Target, a bacterial death domain-containing protein: MCRKISLIVFCVLLLNGQENRIFWDGREWNKIRKNANYDNSIEHKIKSTYINGVLDGRLYGYLRTWSKNATLANEVFGESVDYLSVREIINNLNYFYEDPLNSYIPIPTAIIIANLYGQRVPIDIIEKYTQDSRDWVNTLVLELDTLDYSRLIEEKYLKNNKTD

Starting binder, a 68-residue minibinder: DEIESMIRAIVKRIIRRLRDEPLDAIDSGALSASDRPSDEYWQRAYDDLYDAFLKNIDADAFRRFFRQ

Predicted starting complex, target first:
């Protein structure tokens, strides 16, 4: 039975076919050391800057929503996900993204998962959340390939190409 | 209660940012690892900052600023 081989090839093809993505993920995270020319201080500065940008964006979005609808803001953003410091988040993300199965999980999602670990949420709950995140990413990839870029590109190429 | 949740979000973000400063000082050698602030220290800092915000915030002015 070649089921495991087919699943491995399918996963590799999906990963290599993701040209249109909204968020940085583990692939970008794992490149930062190389992009920092293996300088630990520059690597930390880049990672810290990105994480602070994500956290500032979340707080700002929360505050704008809160100013109009506090109940919705609290439902959507939740206050409990801000448990860890930036340095603690970086350490967790370094470990999290060592697992190739996590490579396509967006960094903003990985920050939430890191905070769940820091709050000592039961591992079964965290594992379910992580798997739900992988499933969501797979759905998003398919939607982007079908509705956003691939459909627009196909329509453009069909107009310009002969259809024999 | 709505105001309290908003204050908690702001204060948590501030405290999260401040917790990195001692760790950076330890890495540079400016602070000994044994002098790292305790969890109790950060809880007190959170409580003090929360109380200061609760006592001083003008929620209507805050809403007007963020509605822009």

The site was mostly helical, running from target N52 and D56 through a largely hydrophobic stretch (L59, Y60, Y62, L63, W66), then across a loop at V81–S85 to R87 and E88. The binder faced it with helices 1 and 3. All structures were modeled, so every binding effect here is a prediction, not a measurement. Each candidate carried swaps in the template, the best binder so far.

With M6→Y + K12→H + R13→W, the binder was expected to bind far less tightly. In the template, M6 had rested against target Y62 and W66, K12 had hydrogen-bonded to the backbone of target E79, and R13 had paired with target D56. The candidate could not be placed reliably, and no single swap could be blamed.

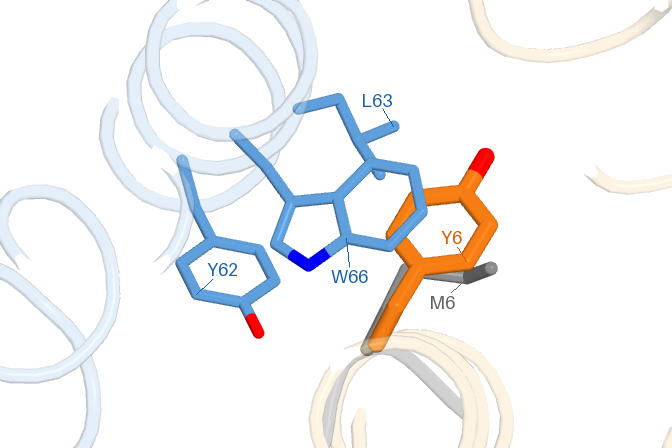
M6→Y beside target Y62, L63 and W66, with the old side chain gray, the new one orange and target residues blue. These views use one predicted model apiece and draw its polar contacts as dashes; the discussion ignores those that don't recur across predictions.

Introducing S5→K + R13→Y + Q68→W gave a predicted decline in binding. S5 had hydrogen-bonded to target Y62 and N74, while Q68 only grazed target R64. Tyrosine could not reproduce R13's salt bridge, a possible cause, though the new pose was uncertain.

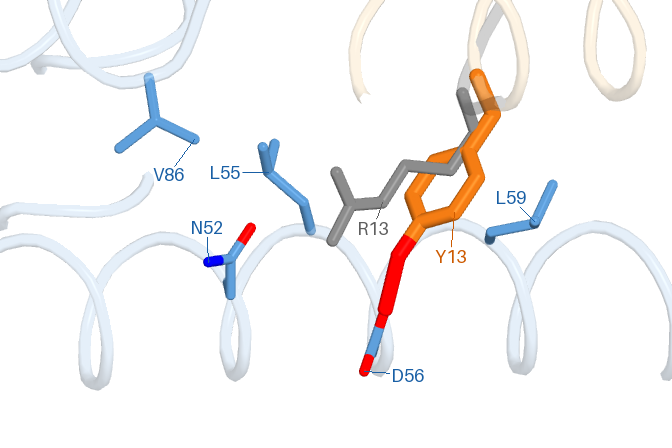
R13→Y near target N52, L55, D56 and L59.

Had D20→Y + R67→L been adopted, the target would have been held more weakly, by prediction. D20 had only brushed target S85–R87, whereas R67 had hydrogen-bonded to the backbone of target S67, which a leucine side chain cannot do. Either swap could have been responsible.

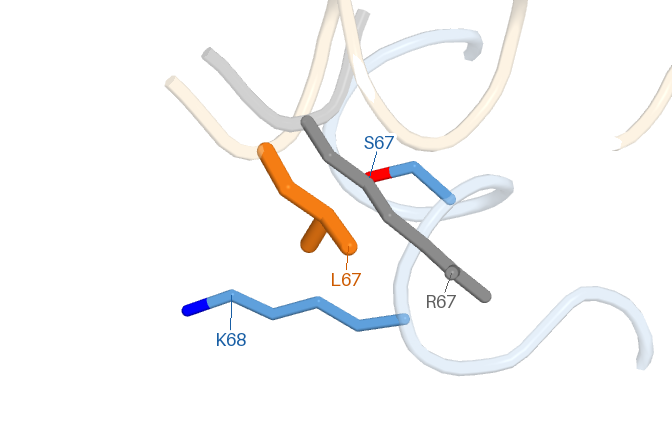
R67→L beside target S67 and K68.

R63→E lowered the computed affinity. The arginine had lain along target W66 and S67 and hydrogen-bonded to the W66 backbone. No dependable pose emerged, but glutamate, shorter and unable to donate that bond, probably suited this spot less well.

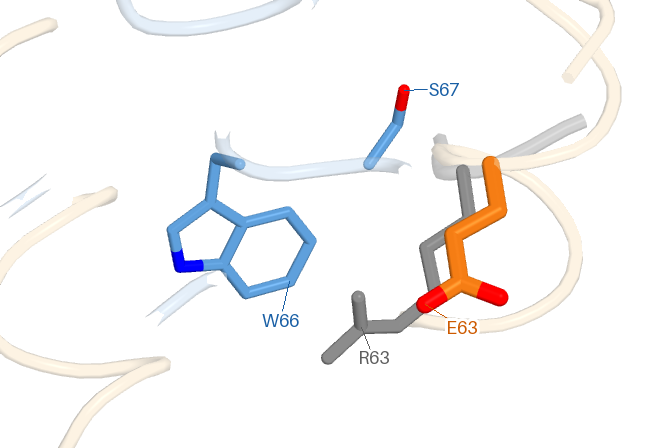
R63→E beside target W66 and S67.

Once the binder acquired R13→E, the modeled complex was far less stable. R13 had hydrogen-bonded to target N52, leaned on L55 and L59, and formed a salt bridge with D56. Reversing its charge likely turned that attraction into repulsion. This single swap also suggested that losing R13 had contributed to the tryptophan and tyrosine results.

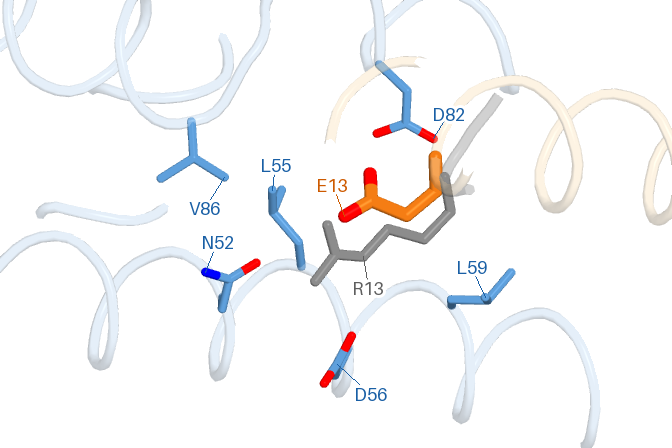
R13→E laid onto the template's pose, near target N52, L55, D56 and L59.

With R16→Q, the binder was expected to bind more tightly, and this candidate became the template. Arginine had bonded to the backbone of target V81, D82 and L84 and paired with D82's charge. Glutamine kept only the L84 bond, but binder D20 gained one to the backbone of target V86. The smaller side chain may have let helix 1 settle better against the loop.

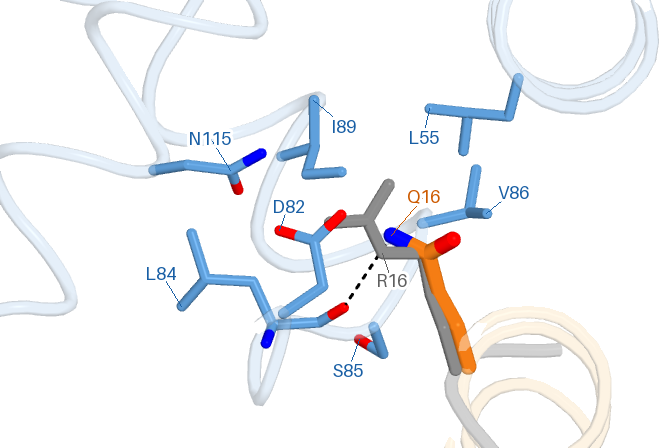
R16→Q among target D82, L84, S85 and V86.

Introducing F66→S brought a steep decline in predicted binding. The ring, on helix 3, had nestled against target Y60, L63 and R64. Small, polar serine presumably left that patch uncovered, although the model found no clear placement.

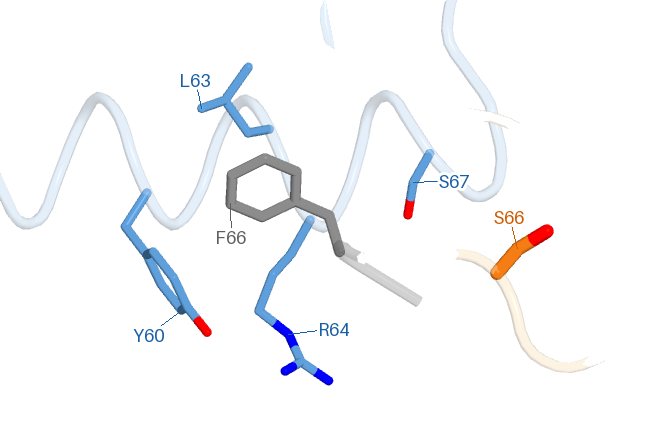
F66→S laid onto the template's pose, facing target Y60, L63 and R64.

Were E2→D + I10→E + K12→H adopted, the target was predicted to be held far more weakly. E2 had contacted target W66 and A70, I10 had sat against target L63, and K12 had formed a salt bridge with target E79. Burying a charge beside leucine was a plausible cost, but it could not be separated from the other swaps.

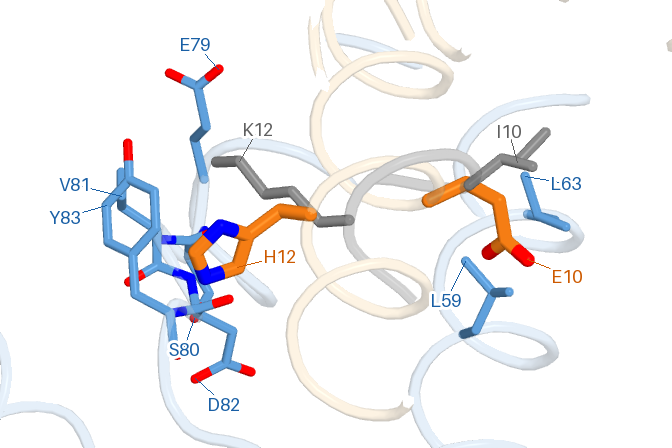
I10→E and K12→H laid onto the template's pose, near target L59, L63, E79 and D82.

D27→K sharply lowered the modeled affinity. The aspartate had formed a salt bridge with target R87. Lysine would have brought two positive charges together, a likely explanation even though the new geometry was unresolved.

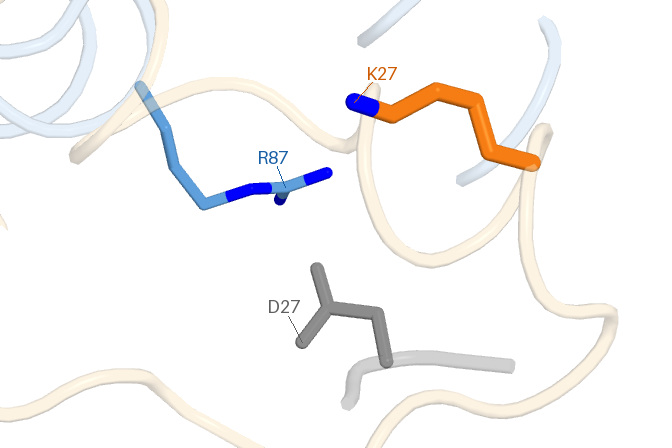
D27→K laid onto the template's pose, opposite target R87.

When the binder acquired A9→Q + D27→Y, the computed complex was more stable, and both swaps entered the template. Q9 kept alanine's contact with target Y62 and added hydrogen bonds to target R58 and the G78 backbone. Y27 traded the salt bridge for packing against target R87 and a hydrogen bond to N91. Binder D20 and L23 gained contacts with target S85 and E88, respectively, while binder R8 lost its pairing with target E79. Neither swap was isolated, but position 27 evidently did not require a negative charge here.

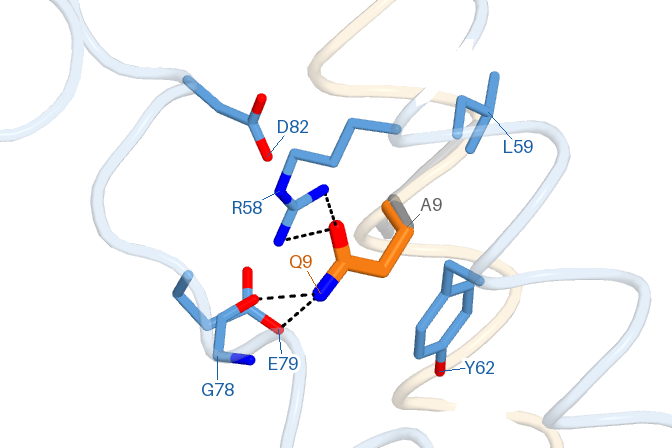
A9→Q among target R58, Y62 and G78.

With R19→G + L23→M, the binder was expected to bind less tightly. Glycine gave up R19's salt bridge with target E88 and its hydrogen bond to the Y83 backbone. Methionine touched target H44 and R87, where leucine had touched R87 and E88. Binder R8 regained target E79, but binder S5 lost its bond to target N74, and binder D20 lost contacts with target S85 and V86. The hold on the loop seemed to have loosened, perhaps partly because glycine weakens helices.

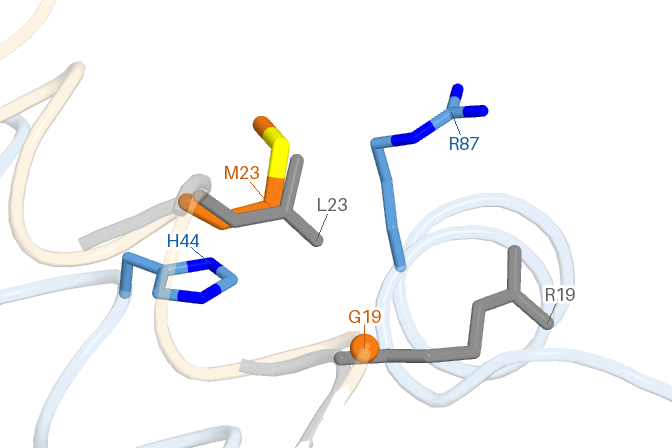
R19→G and L23→M with target H44 and R87, the old binder laid onto the new pose.

Introducing R17→V + R67→M produced a large predicted decline in binding, with no trustworthy pose. R17 had joined R13 in pairing with target D56, and R67 had bonded to the backbone of target S67. Neither hydrophobic replacement could supply those polar interactions, so either loss may have mattered.

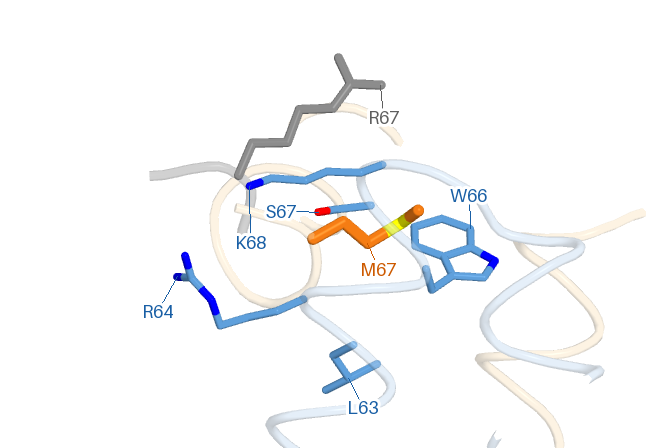
R67→M laid onto the template's pose, near target R64, S67 and K68.

Had I3→V been adopted, the target would have been held about equally tightly in the model. Both side chains only skimmed target W66, so removing a methyl group probably cost little. The template kept I3.

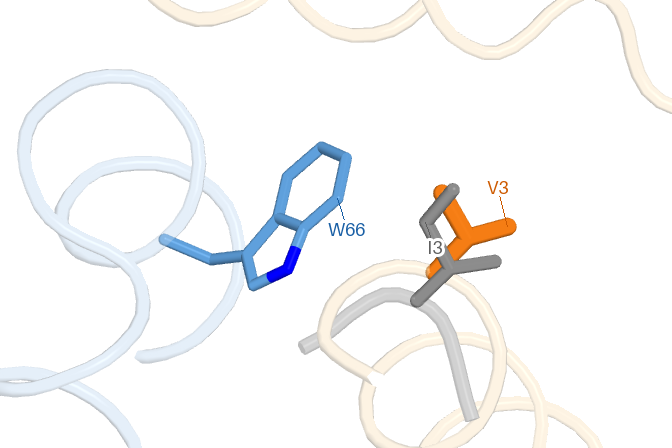
I3→V beside target W66.

K12→S + R13→K + D24→H greatly lowered the predicted affinity. The original residues had formed salt bridges with target E79, D56 and R87, respectively. Lysine preserved the charge at position 13 but not arginine's hydrogen-bonding geometry. With no settled pose and all three changed together, lysine's own effect remained unknown.

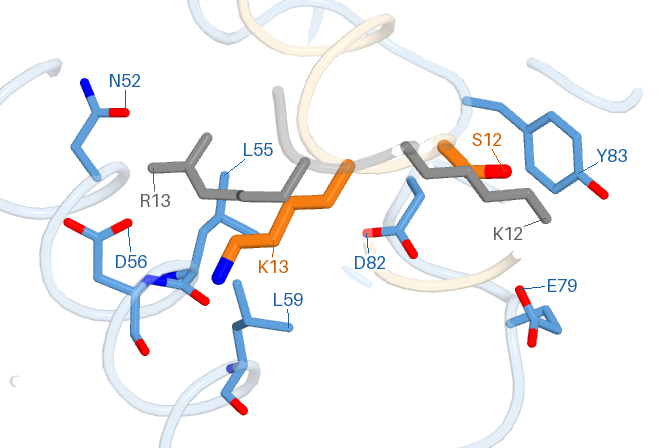
K12→S and R13→K laid onto the template's pose, near target N52, D56, E79 and D82.

After the binder acquired F62→V, the modeled complex was far less stable. The phenylalanine had pressed against target L63. Valine may have been too short to maintain that contact in this template, though its placement was uncertain.

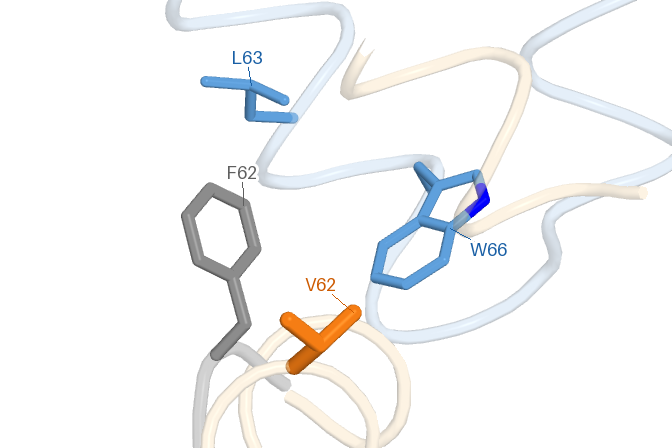
F62→V laid onto the template's pose, beside target L63 and W66.

With S5→D + A52→D + F62→V, the binder was expected to bind more tightly, and all three swaps were carried forward. D5 kept serine's hydrogen bond to target N74 and also packed against it. Binder D52, on helix 2, made no lasting target contact, like the alanine before it. V62 met target W66 instead of L63, and binder Q9 lost both hydrogen bonds. Since F62→V alone had fared badly, one or both aspartates apparently changed its context, but the contacts did not explain how.

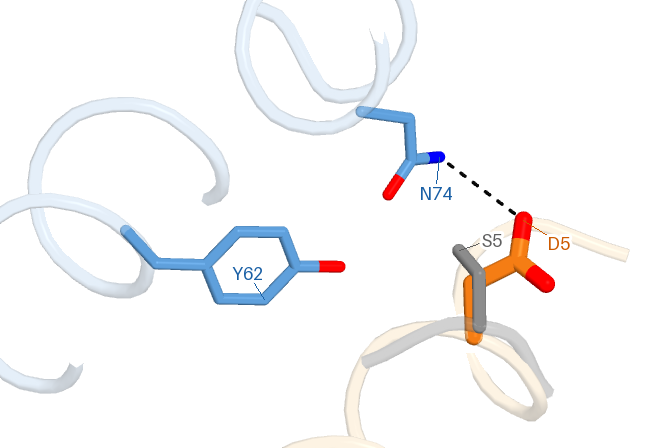
S5→D beside target Y62 and N74.

Introducing I3→V into this template gave essentially no shift in predicted binding. Either residue again sat at the fringe of target W66, and I3 stayed.

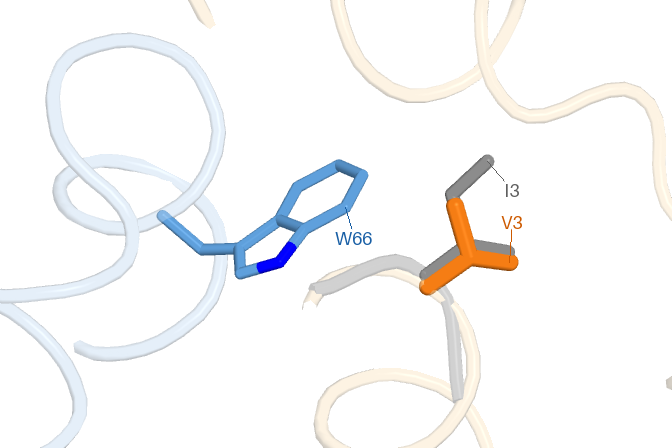
I3→V next to target W66.

The best design overall carried S5→D + A9→Q + R16→Q + D27→Y + A52→D + F62→V and was predicted to bind far better than the start, with a confidently modeled interface.

Its sequence: DEIEDMIRQIVKRIIQRLRDEPLDAIYSGALSASDRPSDEYWQRAYDDLYDDFLKNIDADAVRRFFRQ

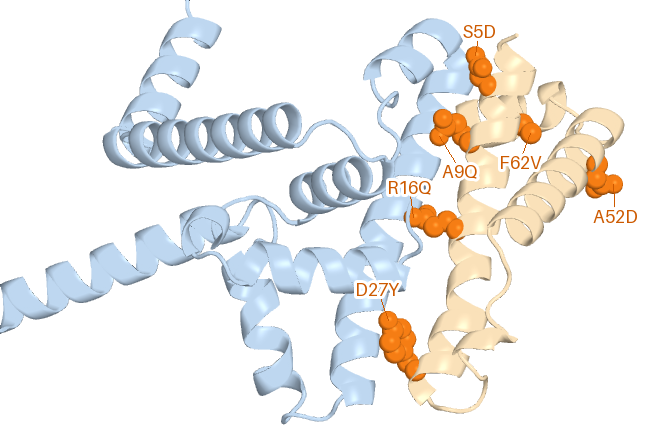
The whole final complex, with the target pale blue, the binder pale orange and side chains that differ from the start as orange spheres.

The predictions favored a binder that met target D56 with positive charge, from arginines at 13 and 17, and covered the hydrophobic surface around target Y60, Y62, L63 and W66 with M6, I10 and an aromatic ring at 66. Single swaps supported R13 and F66, while the others rested on contacts and combined swaps. Along the target loop and the helix after it, the models preferred glutamine to arginine at 16, with R19 facing target E88, D20 bonding to the backbone, and L23, D24 and Y27 around target R87. D5, Q9, Y27 and D52 were favored only as parts of combinations, and position 3 accepted isoleucine or valine. The changes to avoid were a negative charge at 13, a positive charge at 27, a small polar residue at 66, and valine at 62 without the accompanying aspartates at 5 and 52.